The starting design is a 121-residue nanobody that has no well-defined position on its target, an archaeal MIP18 family-like domain-containing protein. Every structure, gain, loss and neutral effect described here is a computational estimate, with none measured.

Target: MSGGAMSEKKRRASLLQVASLLKAWPEPHGQNELNIKAVDLNDGLLRIAIEPSRSQCPCCLLDLAYLRTKLAKKKGIDNVHIEVMGVPAANRWTKSLNR

Starting nanobody: QVQLQESGGGLVQAGGSLRLSCAASGRTEGILAIGWFRQAPGTEREFVAAIMVEDEFEYYADSVKGRFTISIDKAKNTVYLQMNSLKPEDTAVYYCAAFVKYRRHHYYQYWGQGTQVTVSS

Computed backbone of the complex, before any changes:
């Protein structure tokens, strides 16, 4: 009811802040934005699916770790899960990035 | 710019322990993170562990979680990798890497020369 409407309003506001941060976050080896495939926020858990431009670049993994650090500080976000996709080591990257 | 010196590698029996050190020198004030990677012959270089200097948040490859611990001594600009319960599969050359913010989200990568870790069965 009113609590649910306020929770949904806060969720959307958090998603807007996330979207703004992601749009401004340059891809490390390109001049384009991150290749974001999905964004979802439920009960403070932010899930983001990303396809990196390079499959075996250590700085790409680390840049995503840095992104996770910055996203985790946003209001309304209690935890961040970054799902890596579209590269051979995607599963290992996903497990390394998340606790 | 940044020089990295690894140490602590060697030969150890399975189940044993080793502690690797990575001393960073030079222009270290911009280092975002320091990590460990390893490469066995005929394989791709593989992430092992990293520590974010800003908040000291630790990242681990799934294959080493619970066995390896990364830590940093910021006063000495030295990162340590404590490797416990070593397995023959951990045999590799271990490389220290430092990631320095070059521009917004662009990084220089600096690598050490590597230290051999050999785990005998």
């Amino acid at each position: 009811m009113s609590g649910g409407a306020m929770s949904e309003k806060k969720r959307r506001a958090s998603l807007l802040q996330v979207a703004s941060l992601l749009k401004a976050w340059p891809e490390p080896h390109g001049q384009n934005e991150l290749n974001i495939k999905a964004v979802d926020l439920n009960d403070g858990l932010l899930r983001i699916a990303i396809e990196p431009s390079r499959s075996q670049c250590p700085c790409c993994l680390l840049d995503l770790a840095y992104l996770r650090t910055k996203l985790a500080k946003k209001k309304g976000i209690d935890n961040v899960h970054i799902e890596v996709m579209g590269v051979p080591a995607a599963n290992r990257w996903t497990k390394s990035l998340n606790r | 710019q940044v020089q990295l010196q690894e140490s602590g590698g060697g030969l150890v029996q399975a189940g044993g322990s080793l502690r690797l050190s990575c001393a960073a020198s030079g222009r270290t004030e911009g280092i975002l993170a320091i990590g460990w990677f390893r490469q066995a012959p005929g394989t791709e270089r593989e992430f092992v562990a990293a520590i974010m200097v800003e908040d000291e948040f630790e990242y681990y490859a799934d294959s080493v979680k619970g066995r390896f611990t990364i830590s940093i001594d910021k006063a000495k600009n030295t990162v340590y990798l404590q490797m416990n319960s070593l397995k023959p599969e951990d045999t590799a050359v271990y490389y220290c890497a430092a990631f320095v913010k070059y521009r917004r989200h662009h990084y220089y990568q600096y690598w050490g020369q590597g230290t051999q870790v050999t785990v005998s069965s």

Residues are numbered sequentially along each chain, not by an antibody scheme. Each new design is made from the working design, the best so far, and compared with it.

## Design 1: D55Y

D55Y, in CDR2, leaves the prediction about level and is not kept. The aspartate has no reliable placement, whereas the tyrosine lies against target L62 and A65. An aromatic ring is a plausible partner for these nonpolar helix residues, but the contact brings no net gain.

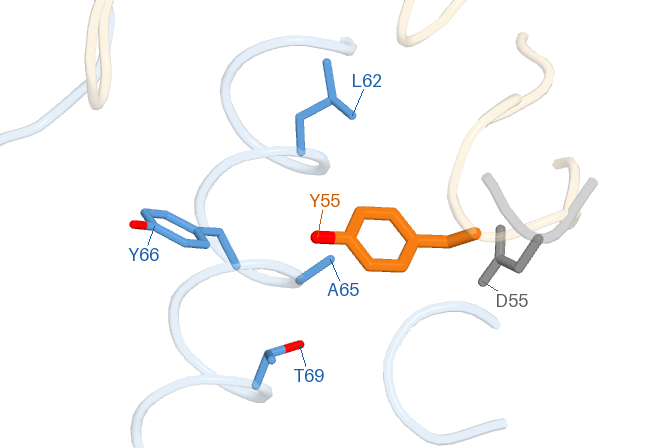
D55Y near target L62, A65, Y66 and T69, with the old binder laid onto the new pose, the old side chain gray, the new one orange and target residues blue. Throughout, dashed lines are the polar contacts of just the one model drawn; a bond that most other predictions lack is treated as absent in the text.

## Design 2: D55E+F99W

D55E+F99W comes out behind in the prediction. It lengthens an acid in CDR2 and enlarges an aromatic ring in CDR3. The nanobody has no settled position before or after, so contacts cannot explain the loss, and neither substitution can be blamed alone.

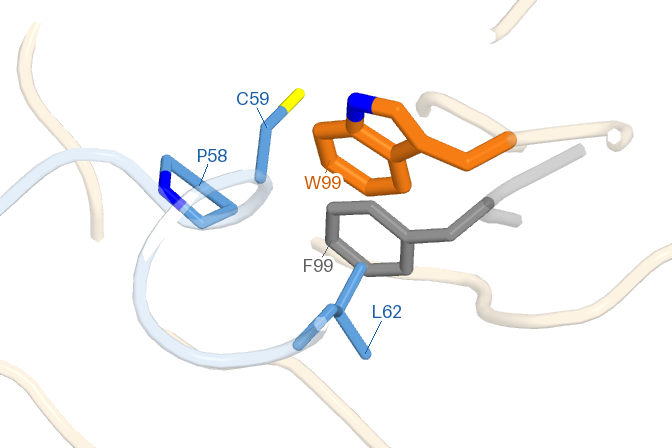
F99W with target P58, C59 and L62.

## Design 3: E54I+H106T

E54I+H106T is disfavored by the calculation. A CDR2 acid becomes a branched hydrocarbon, and a CDR3 histidine becomes a smaller polar residue. Again there is no dependable interface to inspect, and the starting sequence remains the working design.

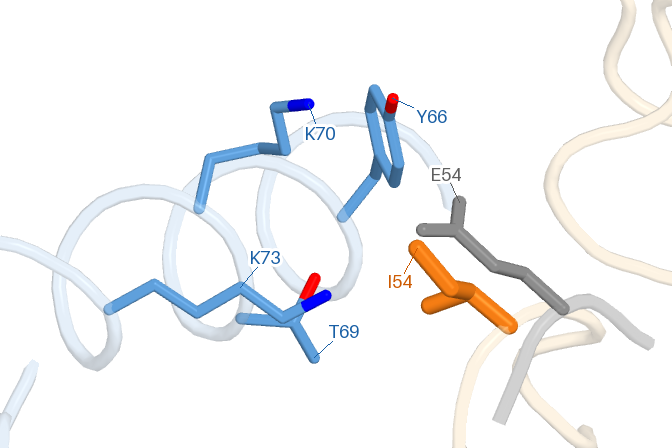
E54I with target Y66, T69, K70 and K73.

## Design 4: F99L

With F99L in CDR3, the nanobody is expected to be a stronger binder, and this becomes the working design. It now takes a defined position, with the leucine nestled against target L62 and Y66. A smaller aliphatic side chain may fit this hydrophobic helix face more readily than a rigid phenyl ring.

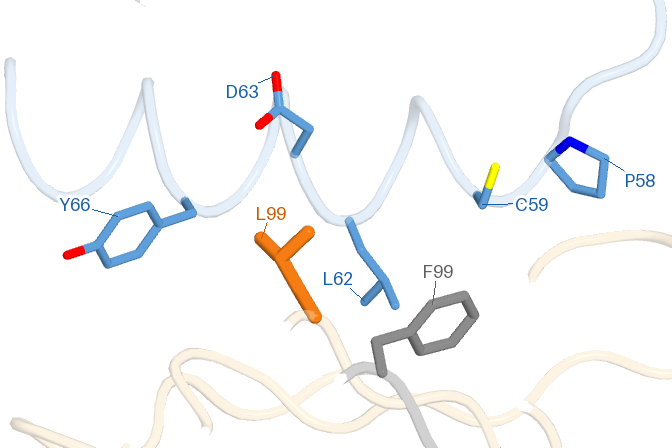
F99L with target P58, C59, L62, D63 and Y66.

## Design 5: H106G

H106G, in CDR3, falls behind in the prediction. The histidine only grazes target P26, yet with glycine the nanobody's placement becomes uncertain. So light a contact hardly explains this; the extra backbone freedom of glycine may loosen the loop.

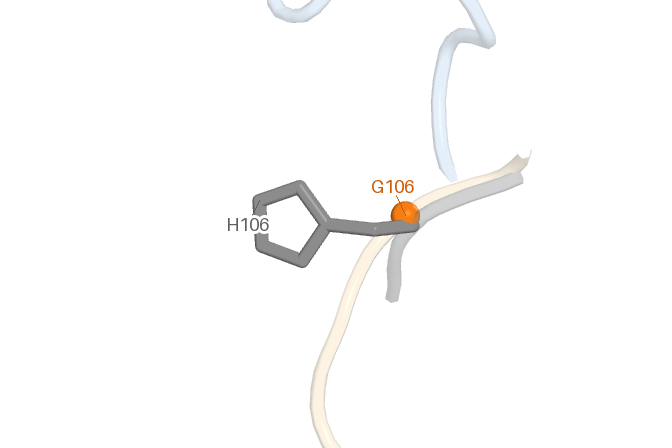
H106G, with no target residue close enough to draw.

## Design 6: Y107M

Y107M, next along CDR3, is expected to give a weaker binder. The tyrosine rests on target P26, while the methionine variant has no reliable position. Aromatic rings pair well with proline, and a flexible thioether may give up that fit without offering a strong polar interaction in return.

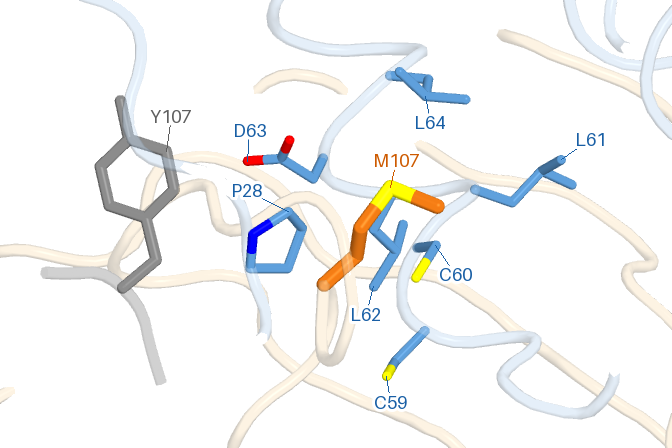
Y107M laid onto the earlier design's pose, with target P28, C59, C60, L61, L62, D63 and L64.

## Design 7: E58D

E58D, in CDR2, is disfavored by the calculation. The glutamate hydrogen-bonds through its backbone to target R99, and with aspartate the complex is no longer well defined. Both the charge and the backbone atoms are retained, so the shorter side chain may act indirectly, through local conformation.

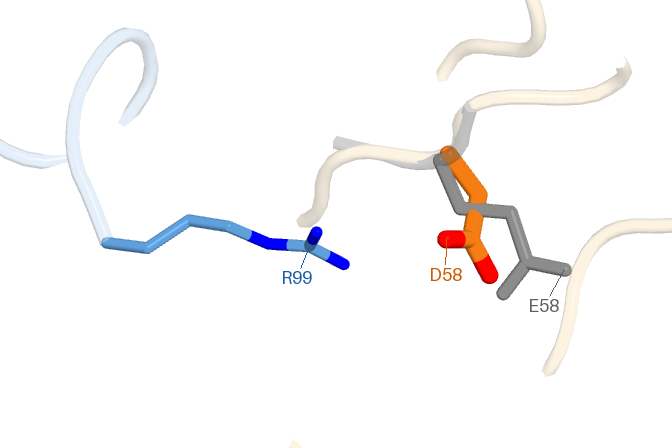
E58D laid onto the earlier design's pose, with target R99.

## Design 8: A98L+L99F

A98L+L99F, at the base of CDR3, comes out far behind in the prediction. In the working design, binder A98 just brushes target L62, and binder L99 sits against target L62 and Y66. With both enlarged, the nanobody loses its defined position, perhaps through crowding. Restoring phenylalanine undoes the earlier gain, but the share due to A98L is not isolated.

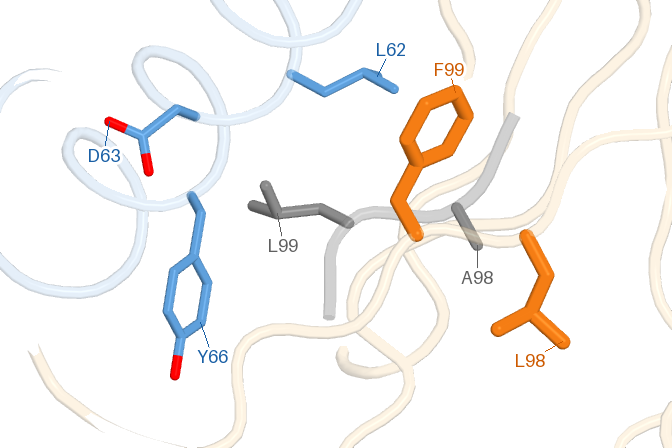
A98L+L99F with target L62, D63 and Y66.

## Design 9: A97H

A97H, at the start of CDR3, is expected to make a much weaker binder. The alanine only skims target L62, and the histidine variant cannot be placed reliably. Losing that contact seems too little to account for the drop. More likely, a bulky polar ring is hard to accommodate where the loop leaves the framework.

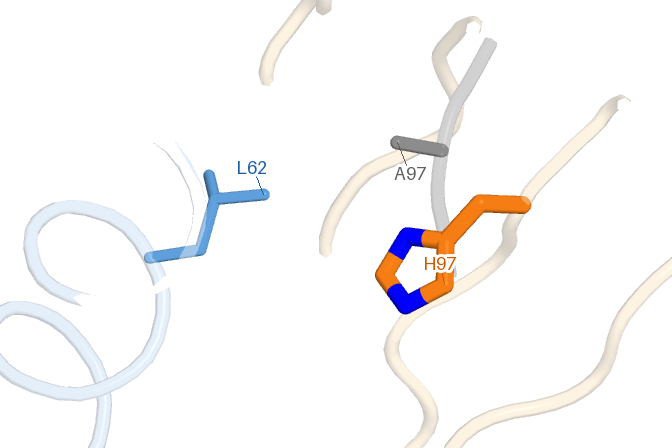
A97H with target L62.

## Design 10: Y59W

Y59W, in CDR2, is strongly disfavored by the calculation. The tyrosine lies against target A65, R68 and L97, and hydrogen-bonds to target T69 and the backbone of A65. With tryptophan, no clear binding arrangement remains. The indole is larger and lacks the hydroxyl, so it probably cannot reproduce this combination of fit and polar bonding. The working design still carries only F99L.

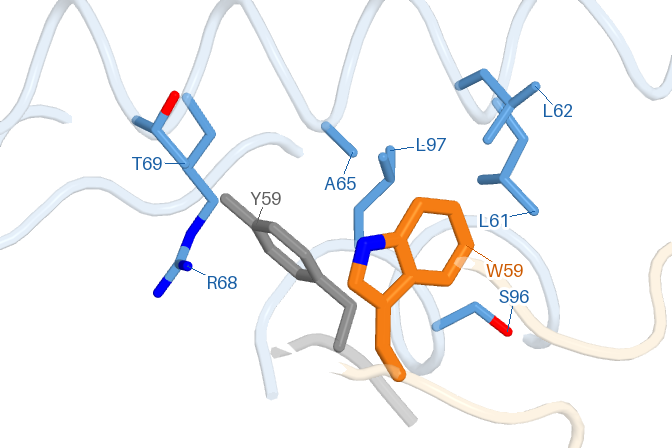
Y59W with target L61, L62, A65, R68, T69, S96 and L97.

## Design 11: F57W+H106R

F57W+H106R comes out ahead in the prediction, and both substitutions are carried forward. In CDR2, the phenylalanine leans on target R99, whereas the broader tryptophan covers T69, A72 and K73 on the target helix. In CDR3, the arginine grazes target P26 much as the histidine does. Elsewhere, binder D62 now meets target K95, and binder W111 meets target P58. The contacts change more at position 57, but the gain can only be assigned to the pair.

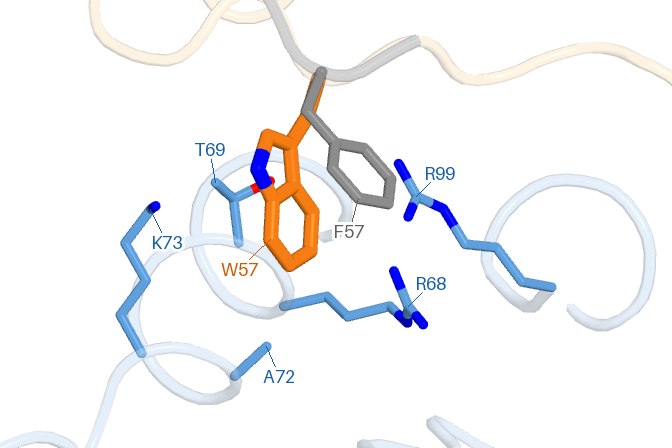
F57W with target R68, T69, A72, K73 and R99.

## Design 12: E58T

With E58T in CDR2, the nanobody is expected to be a far weaker binder. The glutamate now makes only glancing contact with target R99, yet threonine leaves the complex poorly defined. The contacts do not explain this. Together with E58D, it suggests that glutamate supports the local structure in a way these shorter side chains cannot.

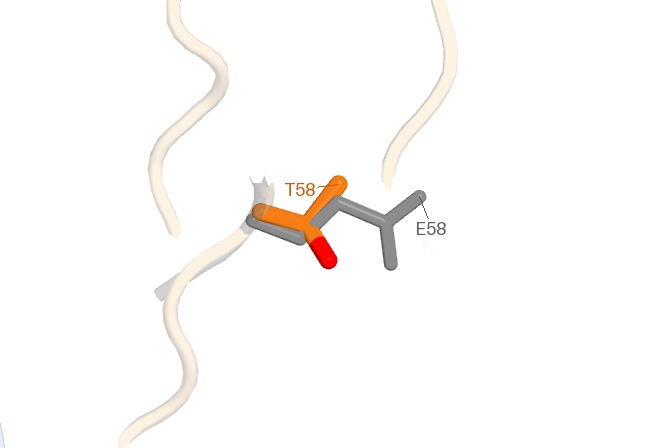
E58T, with no target residue near enough to show.

## Design 13: Y107R

Y107R, in CDR3, is strongly favored by the calculation and joins the working design. Where the tyrosine simply rests on target P26, the arginine lies against target W25 and Y66, hydrogen-bonds to the P26 backbone and forms a salt bridge with target D63. Binder L99 also reaches D63, while binder D62 loses its contact with target K95.

An acid and a backbone carbonyl beside aromatic rings make a natural site for a guanidinium group. Since methionine is also long and flexible but is disfavored here, charge and hydrogen bonding probably make the difference.

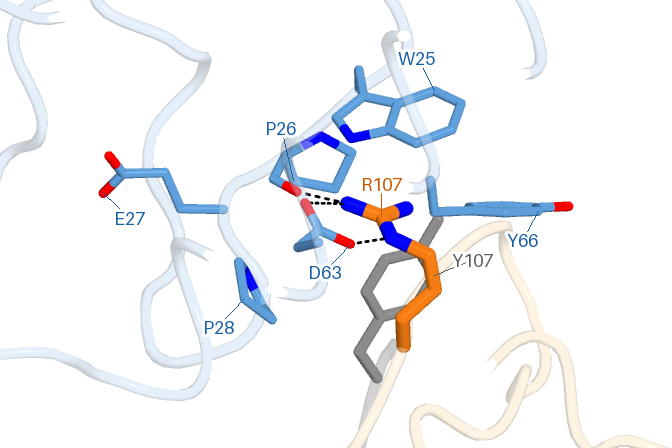
Y107R with target W25, P26, E27, P28, D63 and Y66.

## Design 14: A33V

A33V, in CDR1, comes out behind in the prediction. The alanine touches target L62, and the valine touches both L62 and Y66. Binder F37 also gains contact with target L62, and binder D62 with target K95. The added contacts do not account for the loss, though a branched side chain may crowd an already close fit against the helix.

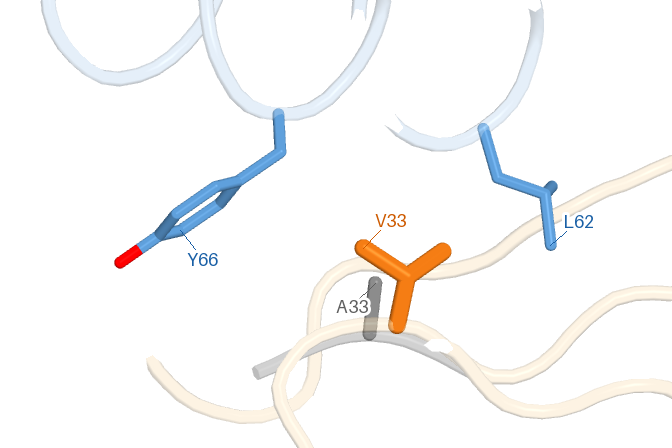
A33V with target L62 and Y66.

## Design 15: W57I

W57I, in CDR2, makes essentially no difference to the prediction, so the tryptophan stays. Its ring covers target T69 and A72, whereas isoleucine only brushes target T69 and R99. Binder R45 gains a contact with target P58, which may compensate, but the indole's packing appears dispensable. This is another reason not to credit F57W alone for the earlier paired gain.

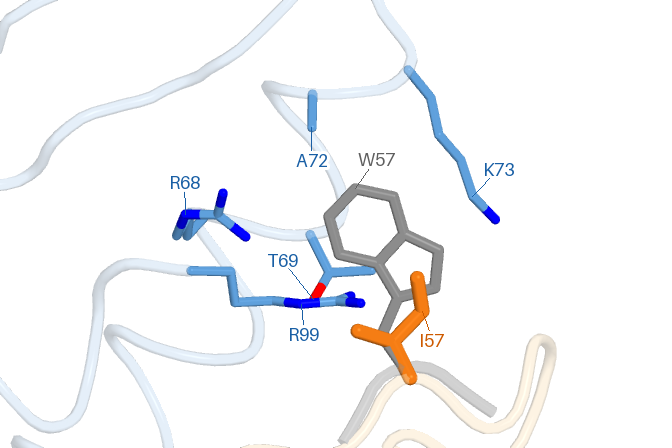
W57I with target R68, T69, A72, K73 and R99.

## Design 16: L32I

L32I, in CDR1, is expected to yield a weaker binder. Both isomers sit against target Y66, but the surrounding contacts shift. Binder A33, M52 and D55 lose their packing against target L62, T69 and K73, respectively. In exchange, binder F37 reaches target L62, and binder E54 forms a salt bridge with target K73. Moving the branch closer to the backbone may disturb how CDR1 and CDR2 seat together along the helix.

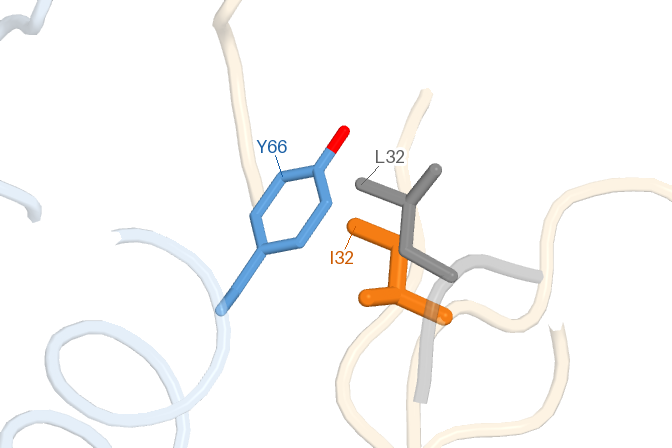
L32I with target Y66.

## Design 17: Q109V

Q109V, in CDR3, comes out about even in the calculation and is not adopted. The glutamine contacts target C59 and L62 and hydrogen-bonds to the C59 backbone, while valine keeps only the packing against C59. Binder W111 also picks up target C59, and binder W57 moves from target T69 and A72 to R99. The hydrogen bond seems either to contribute little or to be offset by these rearrangements.

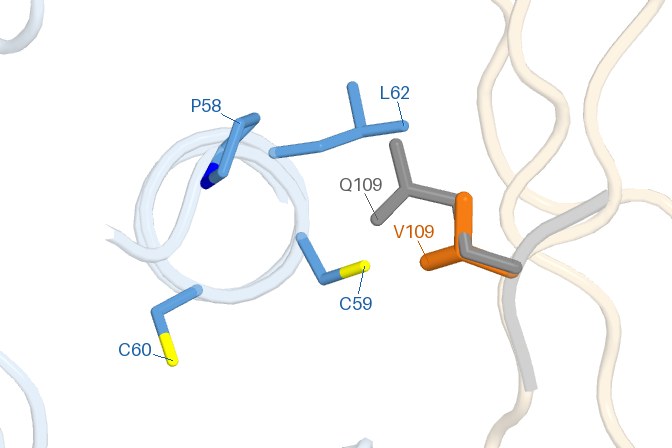
Q109V with target P58, C59, C60 and L62.

## The final design

The best design overall is design 13, which carries F57W+F99L+H106R+Y107R. It is expected to be a much stronger binder than the start, although its modelled interface is only moderately certain.

Final nanobody: QVQLQESGGGLVQAGGSLRLSCAASGRTEGILAIGWFRQAPGTEREFVAAIMVEDEWEYYADSVKGRFTISIDKAKNTVYLQMNSLKPEDTAVYYCAALVKYRRHRRYQYWGQGTQVTVSS

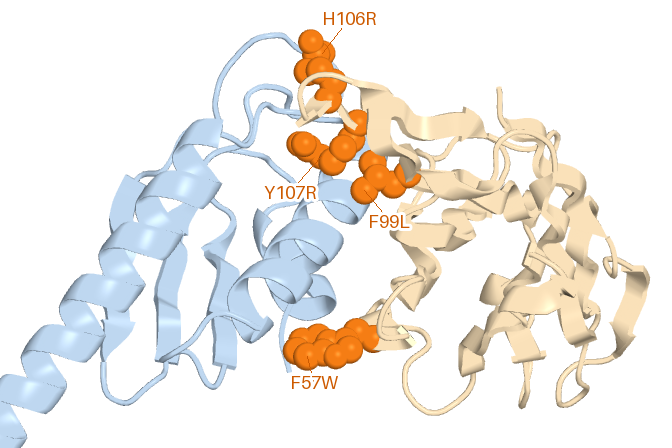
The whole final complex, with the target pale blue, the binder pale orange and the side chains that differ from the start as orange spheres.

## What this target wants from a binder

The predictions favor a binder that covers the target helix face formed by L62, A65, Y66 and T69 and brings a positive charge to target D63. The clearest preferences on the binder are leucine at 99 against the hydrophobic patch, tyrosine at 59 for combined packing and hydrogen bonding, and arginine at 107 to link D63 with the target loop at W25 and P26.

Around this core, binder L32, A33 and M52 line the helix, and binder D55 pairs with target K73. Binder R106 meets target P26 and the G30 backbone. The framework contributes too, with F37 and W111 on target P58, F47 on target L61 and S96, and E44 hydrogen-bonded to target Q56.

The calculations tolerate isoleucine at binder position 57 and valine at 109. They favor keeping leucine at 32, glutamate at 58 and small side chains at 33 and 97, and perhaps at 98. They disfavor phenylalanine at 99, tryptophan at 59, glycine at 106 and methionine at 107. Near the helix, they generally favor a close fit in shape and polarity over added bulk.